This site poses a mixed chemical problem: a largely helical surface places nonpolar side chains among arginines and acidic residues, so a binder has to cover the former without stranding the charges of the latter. The target was a DeoR family transcriptional regulator from Streptomyces, possibly a single domain of it, and the binder was an antibody Fv. All structures and effects described here were predicted by computation and assessed at the interface; none was measured.

Target sequence: MSASTDRARIRTLLATVRREGGIWTTSRAQDVYRPLGIVQRGTARRDLALLAEHGHLVEVPGHDRTYRVNQARDAA

Starting Fv: VH: QVQLVQSGAEVKKPGASVKVSCKASGYTFTTYGITWVRQAPGQGLEWMGWILVQTGFINYAQRLQGRVTMTTDTSTSTAYMELRSLRSDDTAVYYCARMIPIFIGRGTILFDPWGQGTLVTVSS VL: DIQMTQSPSSLSASVGDRVTITCRASQSISSNLNWYQQKPGKAPKLLISAASSLQSGVPSRFSGSGSGTDFTLTISSLQPDDFATYYCQQVYSAPTTFGQGTKLEIK

Co-folded model of the target and the binder:
């Protein structure tokens, strides 16, 4: 999987997160990825973490790897 | 009205390549995907692959991996599908369709509308 | 890959009949199923998405139901315009796959 393919995958997850909002878990990200041919759970987990690292998501305290949209960044 | 118009029929020899065009109108081309589906004479529908124009994500059917390339030209709102190393069993009508991905649709992927189809005949 | 099996492969019916076409997935696809109509020489036309959502401009005599592995397309009162081949499609997992088709003919 090339670097440009990885970026396109992650952009697709971000577009979905922004449109749907709400609470994002690895399982929910897998539901986005599965019809696109991305079957590994670890890929979904790492991509959510990367979006949080870059400020697009904020981790929900007290829950295992659970995120919501960072509203301050999306307003930009 | 949303419309996809495809290039005309083609006759090819085995070993050649074909590139089919699909010009979109009536909607914002970059917010949707384009999928390609083919149908051999008297047969059902076979998915070939799709491209999500907004994000650049591409997925090809495994059977065609290495022989197919899907591209877009956003300045002309046109999608292209190129199939190389043609064989007689590649004879089919090739359809493009607008793909509505999860992040635009009602939580599911669907193909609407479809182009009129392009007959590609591969004969010796 | 998820195999989609339609039943029957063909059927004959009269105008006014209630027609039922079934589609079975080789594993659960939740409600990620679409139905298409195709007339000879024409492109497929989307009828139903997400198992039961009727597309705009599709007559209300068409309906879809099901979840998991078993799905049904129903035409409540067959009209002359409905003689065509019908395909189901799963969009749960790549690669997306179509059923083999059901040809609906005039009796």
């Amino acid at each position: 999987m090339s670097a440009s393919t990885d970026r396109a995958r992650i952009r697709t997850l971000l577009a979905t997160v922004r449109r749907e909002g709400g609470i994002w878990t690895t399982s929910r990200a897998q539901d986005v990825y599965r019809p696109l041919g991305i079957v590994q759970r670890g890929t979904a987990r790492r991509d959510l973490a990367l979006l949080a690292e870059h400020g697009h998501l904020v981790e929900v305290p007290g829950h295992d790897r659970t995120y919501r949209v960072n509203q301050a960044r999306d307003a930009a | 009205q949303v419309q996809l118009v495809q290039s005309g029929a083609e006759v090819k020899k085995p070993g050649a390549s074909v590139k089919v065009s699909c010009k979109a109108s009536g909607y914002t081309f970059t917010t949707y995907g384009i999928t390609w589906v083919r149908q051999a004479p008297g047969q059902g529908l076979e998915w070939m692959g799709w491209i999500l124009v907004q994000t650049g994500f591409i997925n090809y059917a495994q059977r065609l991996q290495g022989r197919v390339t899907m591209t877009t030209d956003t300045s002309t709102s046109t999608a292209y599908m190129e199939l190389r190393s043609l064989r007689s069993d590649d004879t089919a009508v090739y359809y493009c369709a607008r793909m509505i991905p999860i992040f635009i649709g009602r939580g599911t992927i669907l193909f609407d509308p479809w182009g009129q189809g392009t007959l590609v005949t591969v004969s010796s | 890959d998820i195999q989609m099996t339609q039943s029957p492969s063909s059927l004959s019916a009269s105008v006014g009949d209630r027609v039922t076409i079934t589609c079975r997935a080789s594993q659960s696809i939740s409600s990620n199923l679409n139905w298409y109509q195709q007339k000879p020489g024409k492109a497929p036309k989307l009828l139903i998405s997400a198992a039961s959502s009727l597309q705009s401009g599709v007559p209300s005599r068409f309906s879809g139901s099901g979840s998991g592995t078993d799905f049904t397309l129903t035409i409540s009162s067959l009209q002359p315009d409905d003689f065509a081949t019908y395909y189901c499609q799963q969009v749960y997992s790549a690669p997306t796959t179509f059923g083999q088709g059901t040809k609906l003919e005039i009796k």

Antibody residues are marked HC (heavy chain) or LC (light chain) and numbered sequentially along each chain; unmarked residues belong to the target. Each step was compared with the parent sequence, the best design up to that point.

At the outset, HC Phe57 lay against Ala8, Arg9, Leu36 and Ile38, HC Trp50 touched Leu36, and HC Thr55 hydrogen-bonded to Arg11 and Thr12. LC residues 92–94 met Arg34.

## Step 1

HC p.Phe103Met + LC p.Asn32Ile was expected to enhance affinity and became the parent sequence. In CDR-H3, HC Phe103 had covered Thr12, Ala15 and Thr16, with a backbone hydrogen bond to Arg19. The flexible methionine lay against Glu20 instead, while HC Leu52 reached Thr12. LC residue 32 made no stable contact in either form. These contacts did not readily explain the gain.

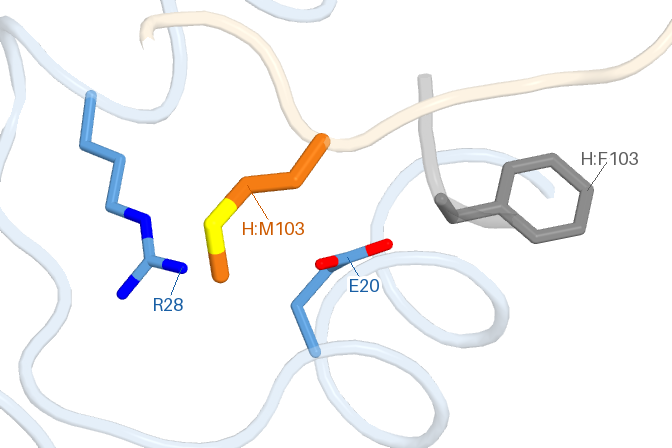
HC p.Phe103Met near Glu20 and Arg28, with the old binder overlaid on the new pose (old side chain gray, new orange, target residues blue). Dashes in these pictures mark polar contacts in a single prediction; the description keeps to bonds found in a majority of the models.

## Step 2

With HC p.Ile102Val + HC p.Met103Tyr + HC p.Gly105Lys + LC p.Ser93Arg, the Fv was more likely to bind, by the model, and all four changes were kept. HC Tyr103 rested on Thr16, and LC residue 93 moved from Arg34 to Val39; HC Val102 and HC Lys105 had no lasting contacts. LC Ala94 shifted its backbone hydrogen bond from Arg34 to Pro35 and touched Leu36, whose backbone gained a bond from HC Asn59. A closer fit around Leu36 may have helped.

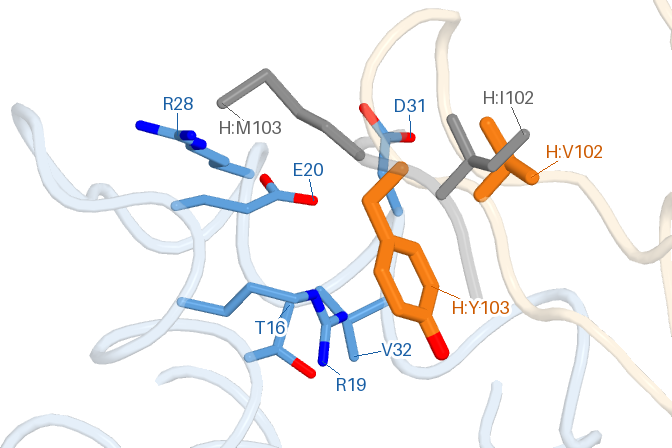
HC p.Met103Tyr + HC p.Ile102Val, shown with Thr16, Arg19, Glu20 and Val32.

## Step 3

HC p.Asn59Val + HC p.Met99Glu + HC p.Arg106Leu + HC p.Gly107Val was expected to reduce affinity sharply and was discarded. No reliable complex was predicted. Valine could not supply the side-chain hydrogen bond from HC Asn59 to Leu36, and HC Glu99 would have put a charge near that leucine; either might have contributed.

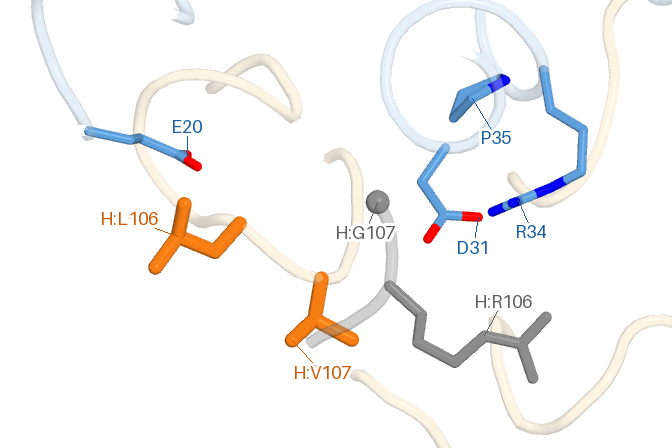
HC p.Arg106Leu + HC p.Gly107Val, overlaid on the parent pose near Glu20, Asp31, Arg34 and Pro35.

## Step 4

HC p.Ile58Ala + HC p.Tyr103Thr left the Fv far less likely to bind, by the model, and the parent sequence stood. The smaller threonine still touched Thr16, and HC residue 58 remained out of contact. HC Trp50 gained Pro35, but LC Ala94 lost its hold on Pro35 and Leu36, suggesting an indirect effect on how the Fv sat.

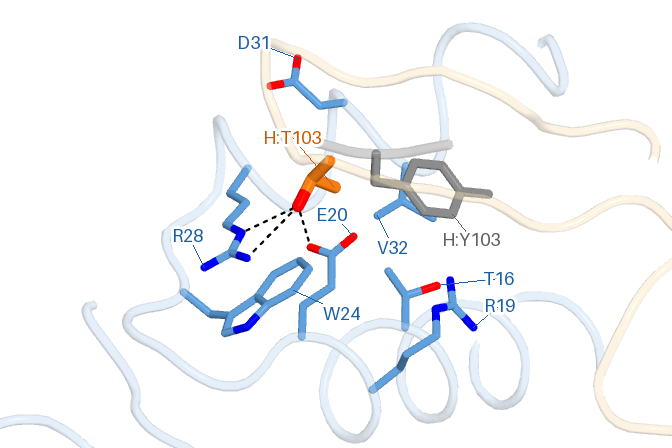
HC p.Tyr103Thr, shown with Thr16, Arg19, Glu20 and Arg28.

## Step 5

For HC p.Tyr103Gln + LC p.Tyr92Asp, a large reduction in affinity was expected, and neither change was kept. The aromatic residues had lain against Thr16 and Arg34, respectively. Smaller polar side chains may have been unable to replace that packing, but the model gave no dependable pose to inspect.

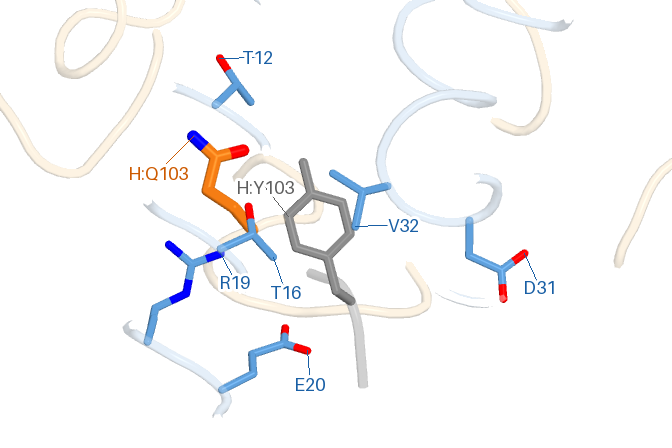
HC p.Tyr103Gln, overlaid on the parent pose near Thr16, Arg19 and Glu20.

## Step 6

HC p.Trp50Met + HC p.Gly107Glu + LC p.Ala94Leu was expected to reduce affinity and was set aside. HC Met50 lost the tryptophan's contact with Leu36, and HC Glu107 found no partner. LC Leu94 still touched Leu36 but lacked the backbone bond to Pro35. New packing by HC Val102 on Leu36 and HC Arg106 on Val32 apparently did not compensate.

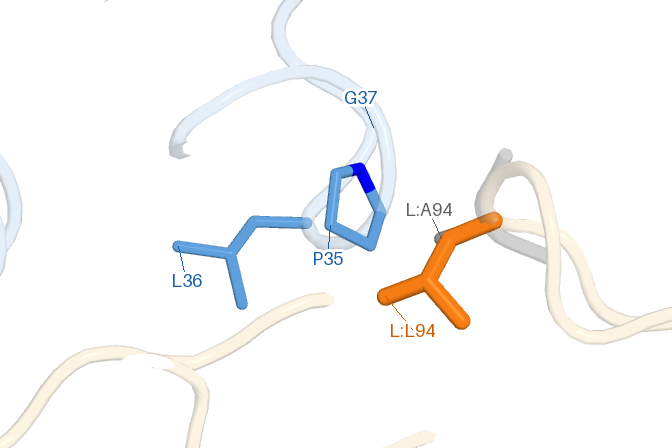
LC p.Ala94Leu beside Pro35, Leu36 and Gly37.

## Step 7

HC p.Ile100Thr + HC p.Ile104Thr + LC p.Val91Thr made binding more likely, by the model, and gave the new parent sequence. HC Ile104 had made no stable contact, whereas HC Thr104 hydrogen-bonded to Glu20 and Arg28 and nestled against Trp24, Arg28, Asp31 and Val32. Threonine, with both a hydroxyl and a methyl group, plausibly suited this partly charged patch.

Nearby, HC Pro101 and HC Val102 engaged Arg19, HC Val102 touched Leu36, and HC Tyr103 left Thr16 for Arg19 and Glu20. HC Thr100 stayed out of contact and LC Thr91 only grazed Pro35, although indirect contributions from either remained possible.

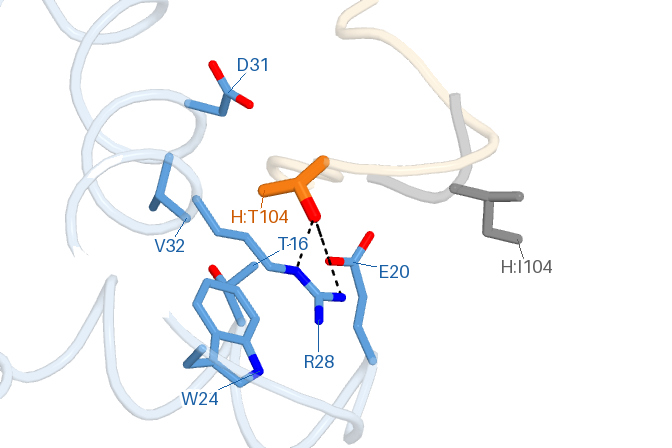
HC p.Ile104Thr with Glu20, Trp24, Arg28, Asp31 and Val32, the old binder overlaid on the new pose.

## Step 8

HC p.Gly56Val + HC p.Thr104Asn + HC p.Ile109Phe + LC p.Tyr92Asp was expected to reduce affinity greatly and was not retained. Although polar, HC Asn104 kept none of the threonine's contacts, and HC residues 101 and 102 released Arg19. LC Asp92 traded packing on Arg34 for a salt bridge, HC Phe109 reached Pro35 and Leu36, and HC Val56 brushed Ala8 and Arg11. The loosening of CDR-H3 probably outweighed these additions.

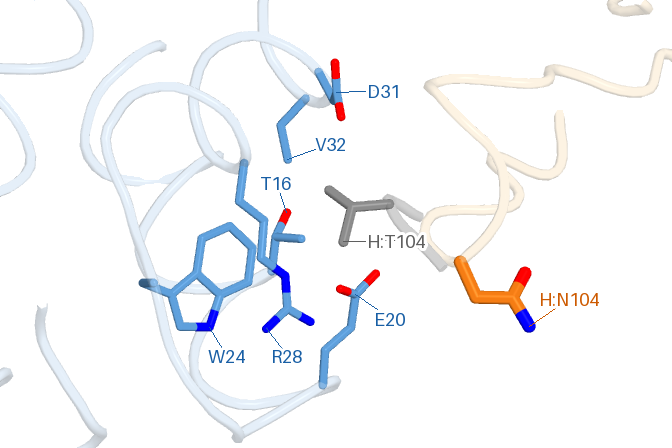
HC p.Thr104Asn, shown with Glu20, Trp24, Arg28 and Val32.

## Step 9

By the model, HC p.Leu52Met + HC p.Tyr103Trp + LC p.Arg93Ser was less likely to bind, so the parent sequence remained. Tryptophan preserved the packing on Arg19 and Glu20. However, HC Met52 drew back from Leu36, LC Ser93 did not reach Val39, and HC Thr104 lost Val32. The LC Ala94 backbone bond returned to Arg34. Several small losses may have added up.

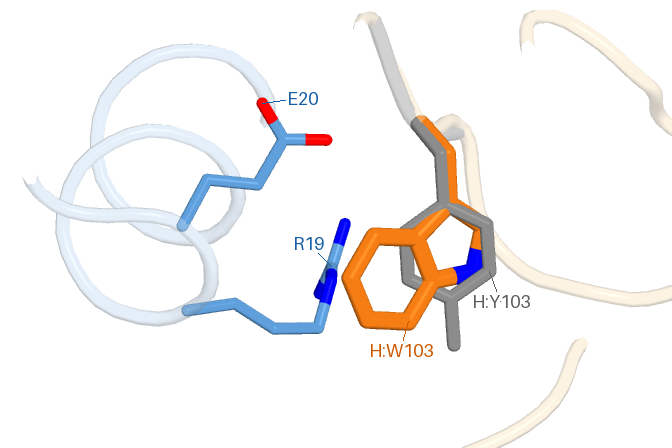
HC p.Tyr103Trp beside Arg19 and Glu20.

## Step 10

A steep fall in affinity was expected from HC p.Gln54Asn + HC p.Val102Phe + HC p.Tyr103Leu, which was dropped. HC Phe102 spread onto Thr12 and Thr16 but lacked the backbone bond to Arg19, and HC Leu103 left Arg19 and Glu20. HC residue 54 remained peripheral. Hydrogen bonds from HC Asn59 to Leu36 and HC Lys105 to Glu20 also disappeared, suggesting that wider packing came at the expense of backbone positioning.

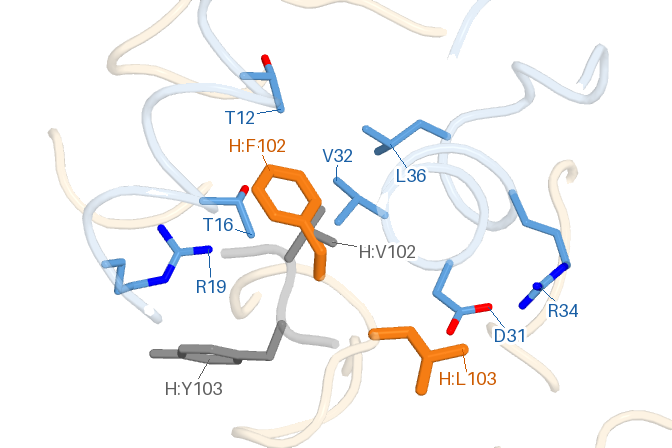
HC p.Val102Phe + HC p.Tyr103Leu, shown with Thr12, Thr16, Arg19, Val32 and Leu36.

## Step 11

HC p.Phe57Ile + LC p.Ile32Gln was much less likely to bind, by the model, and was not adopted. HC Ile57 kept Ala8, Arg9 and Leu36 but fell short of Ile38, while LC Gln32 lost a marginal contact with Arg34. HC Trp50 left Leu36, the hold of CDR-H3 on Arg19 and Glu20 loosened, and LC Arg93 approached the like-charged Arg34. The branched side chain may have filled the phenyl ring's space poorly.

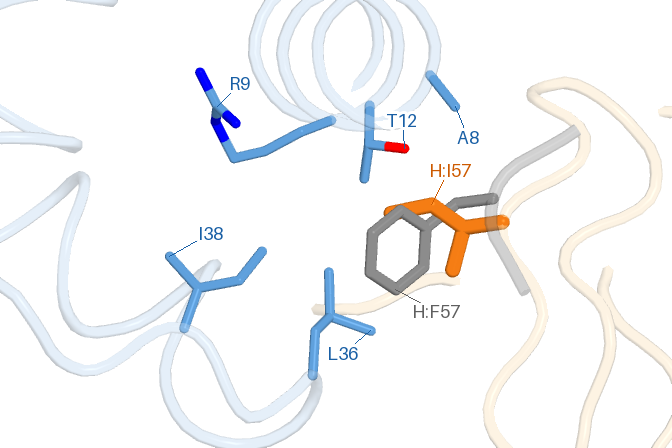
HC p.Phe57Ile among Ala8, Arg9, Leu36 and Ile38.

## Step 12

Affinity was expected to fall with HC p.Gly56Leu + HC p.Tyr103Gln, leaving the parent sequence in place. HC Leu56 only skimmed Ala8 and Arg11. HC Gln103 gave up Arg19 and Glu20, HC Val102 lost Leu36, and the HC Lys105 backbone released Glu20. As in step 10, the aromatic ring may have been needed to steady the loop.

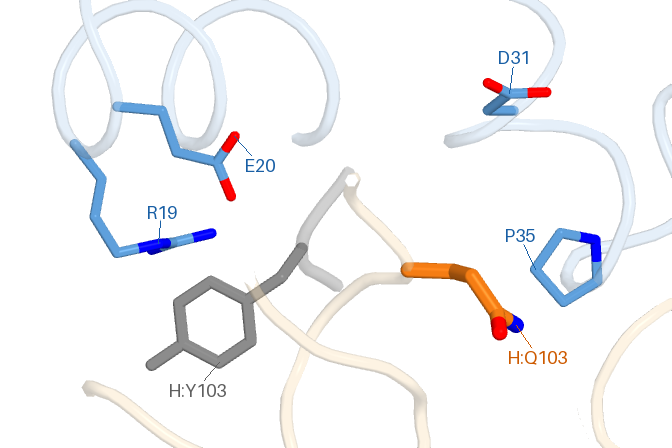
HC p.Tyr103Gln, shown with Arg19, Glu20, Asp31 and Pro35.

## Step 13

HC p.Gly56Ala + HC p.Phe57Asp + HC p.Pro101Ala + LC p.Thr91Ser made binding far less likely, by the model, and was rejected. No trustworthy pose emerged. Aspartate would have brought a charge to the largely nonpolar patch under HC Phe57, and alanine removed the rigid HC Pro101 ring that had rested on Arg19. Both were plausible causes.

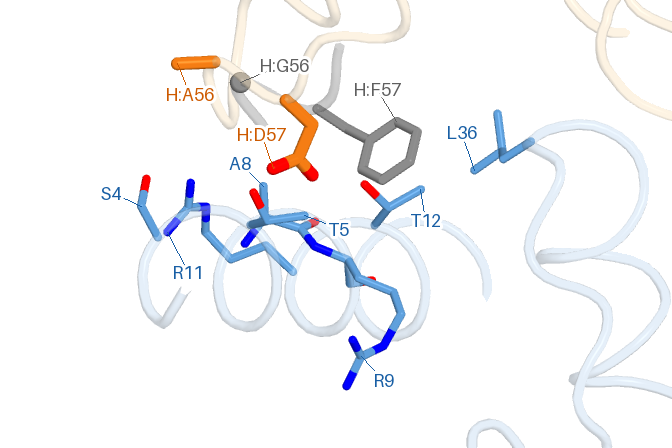
HC p.Phe57Asp + HC p.Gly56Ala, overlaid on the parent pose near Ala8, Arg9, Thr12 and Leu36.

## Step 14

HC p.Phe57Leu + LC p.Ile32Thr + LC p.Thr91Arg was expected to reduce affinity substantially and was not carried forward. HC Leu57 gained Thr12 but, like isoleucine, missed Ile38. LC Thr32 lost touch with Arg34, and LC Arg91 merely grazed Pro35. HC Lys105 released Glu20 and Arg28, and LC Ala94 lost its bond to Pro35. Hydrophobicity alone seemed insufficient at HC position 57, though the LC changes could have shared the blame.

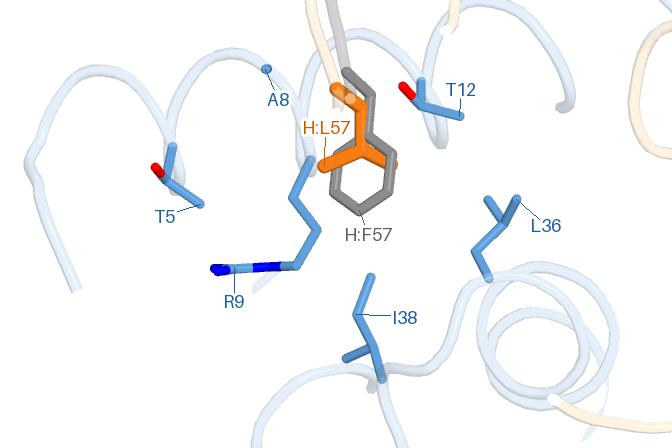
HC p.Phe57Leu with Ala8, Arg9, Thr12, Leu36 and Ile38.

## Step 15

With LC p.Thr91Leu + LC p.Tyr92Phe, the model made binding less likely, and the parent sequence was retained. LC Phe92 kept the packing and backbone bond to Arg34, and LC Leu91 remained marginal at Pro35. The losses lay elsewhere: HC Asn59 released Leu36, HC Lys105 left Arg28, and the LC Ala94 bond slipped from Pro35 to Arg34. Local contacts did not explain these shifts.

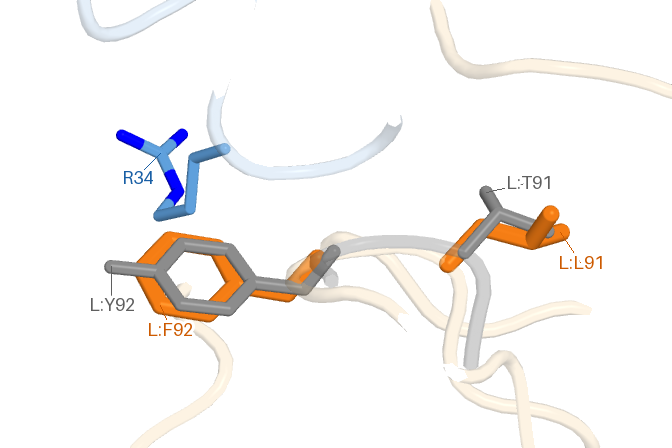
LC p.Tyr92Phe + LC p.Thr91Leu near Arg34.

## Final design and site preferences

The best design arose at step 7 and combined the changes of steps 1, 2 and 7. Its interface was predicted with confidence, and it was far more likely to bind, by the model, than the starting Fv.

Final Fv: VH: QVQLVQSGAEVKKPGASVKVSCKASGYTFTTYGITWVRQAPGQGLEWMGWILVQTGFINYAQRLQGRVTMTTDTSTSTAYMELRSLRSDDTAVYYCARMTPVYTKRGTILFDPWGQGTLVTVSS VL: DIQMTQSPSSLSASVGDRVTITCRASQSISSILNWYQQKPGKAPKLLISAASSLQSGVPSRFSGSGSGTDFTLTISSLQPDDFATYYCQQTYRAPTTFGQGTKLEIK

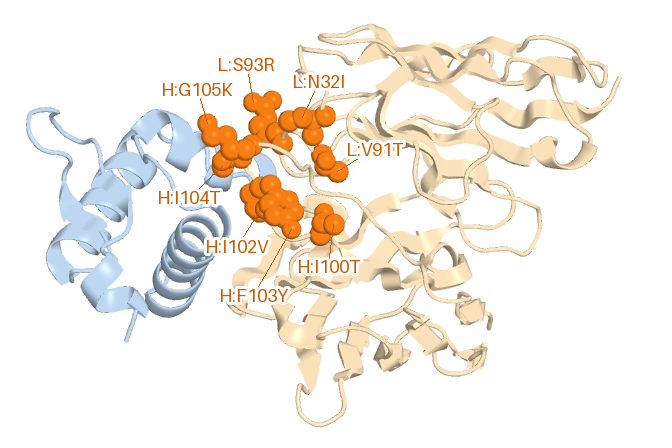
The final complex, with the target pale blue, the binder pale orange and side chains that differ from the start as orange spheres.

Because changes always came in groups, preferences at single positions remained inferences. The predictions favored enclosing Leu36 with HC Trp50, HC Leu52, HC Val102, a small LC Ala94 and an aromatic HC Phe57 that also reached Ile38. Polar anchors flanked this core: HC Thr55 at Arg11 and Thr12, HC Asn59 at the Leu36 backbone, and the LC Ala94 backbone at Pro35. LC Tyr92 covered Arg34, and the long LC Arg93 reached Val39.

On the charged face, the predictions favored a compact HC Pro101 and HC Val102 at Arg19, an aromatic HC Tyr103 across Arg19 and Glu20, and a small hydroxyl-bearing HC Thr104 between Glu20 and Arg28. They disfavored designs that removed the rings at HC positions 50 or 57, replaced HC Tyr103 with a nonaromatic residue, put asparagine at HC position 104 or aspartate at LC position 92, or gained bulk while losing backbone hydrogen bonds.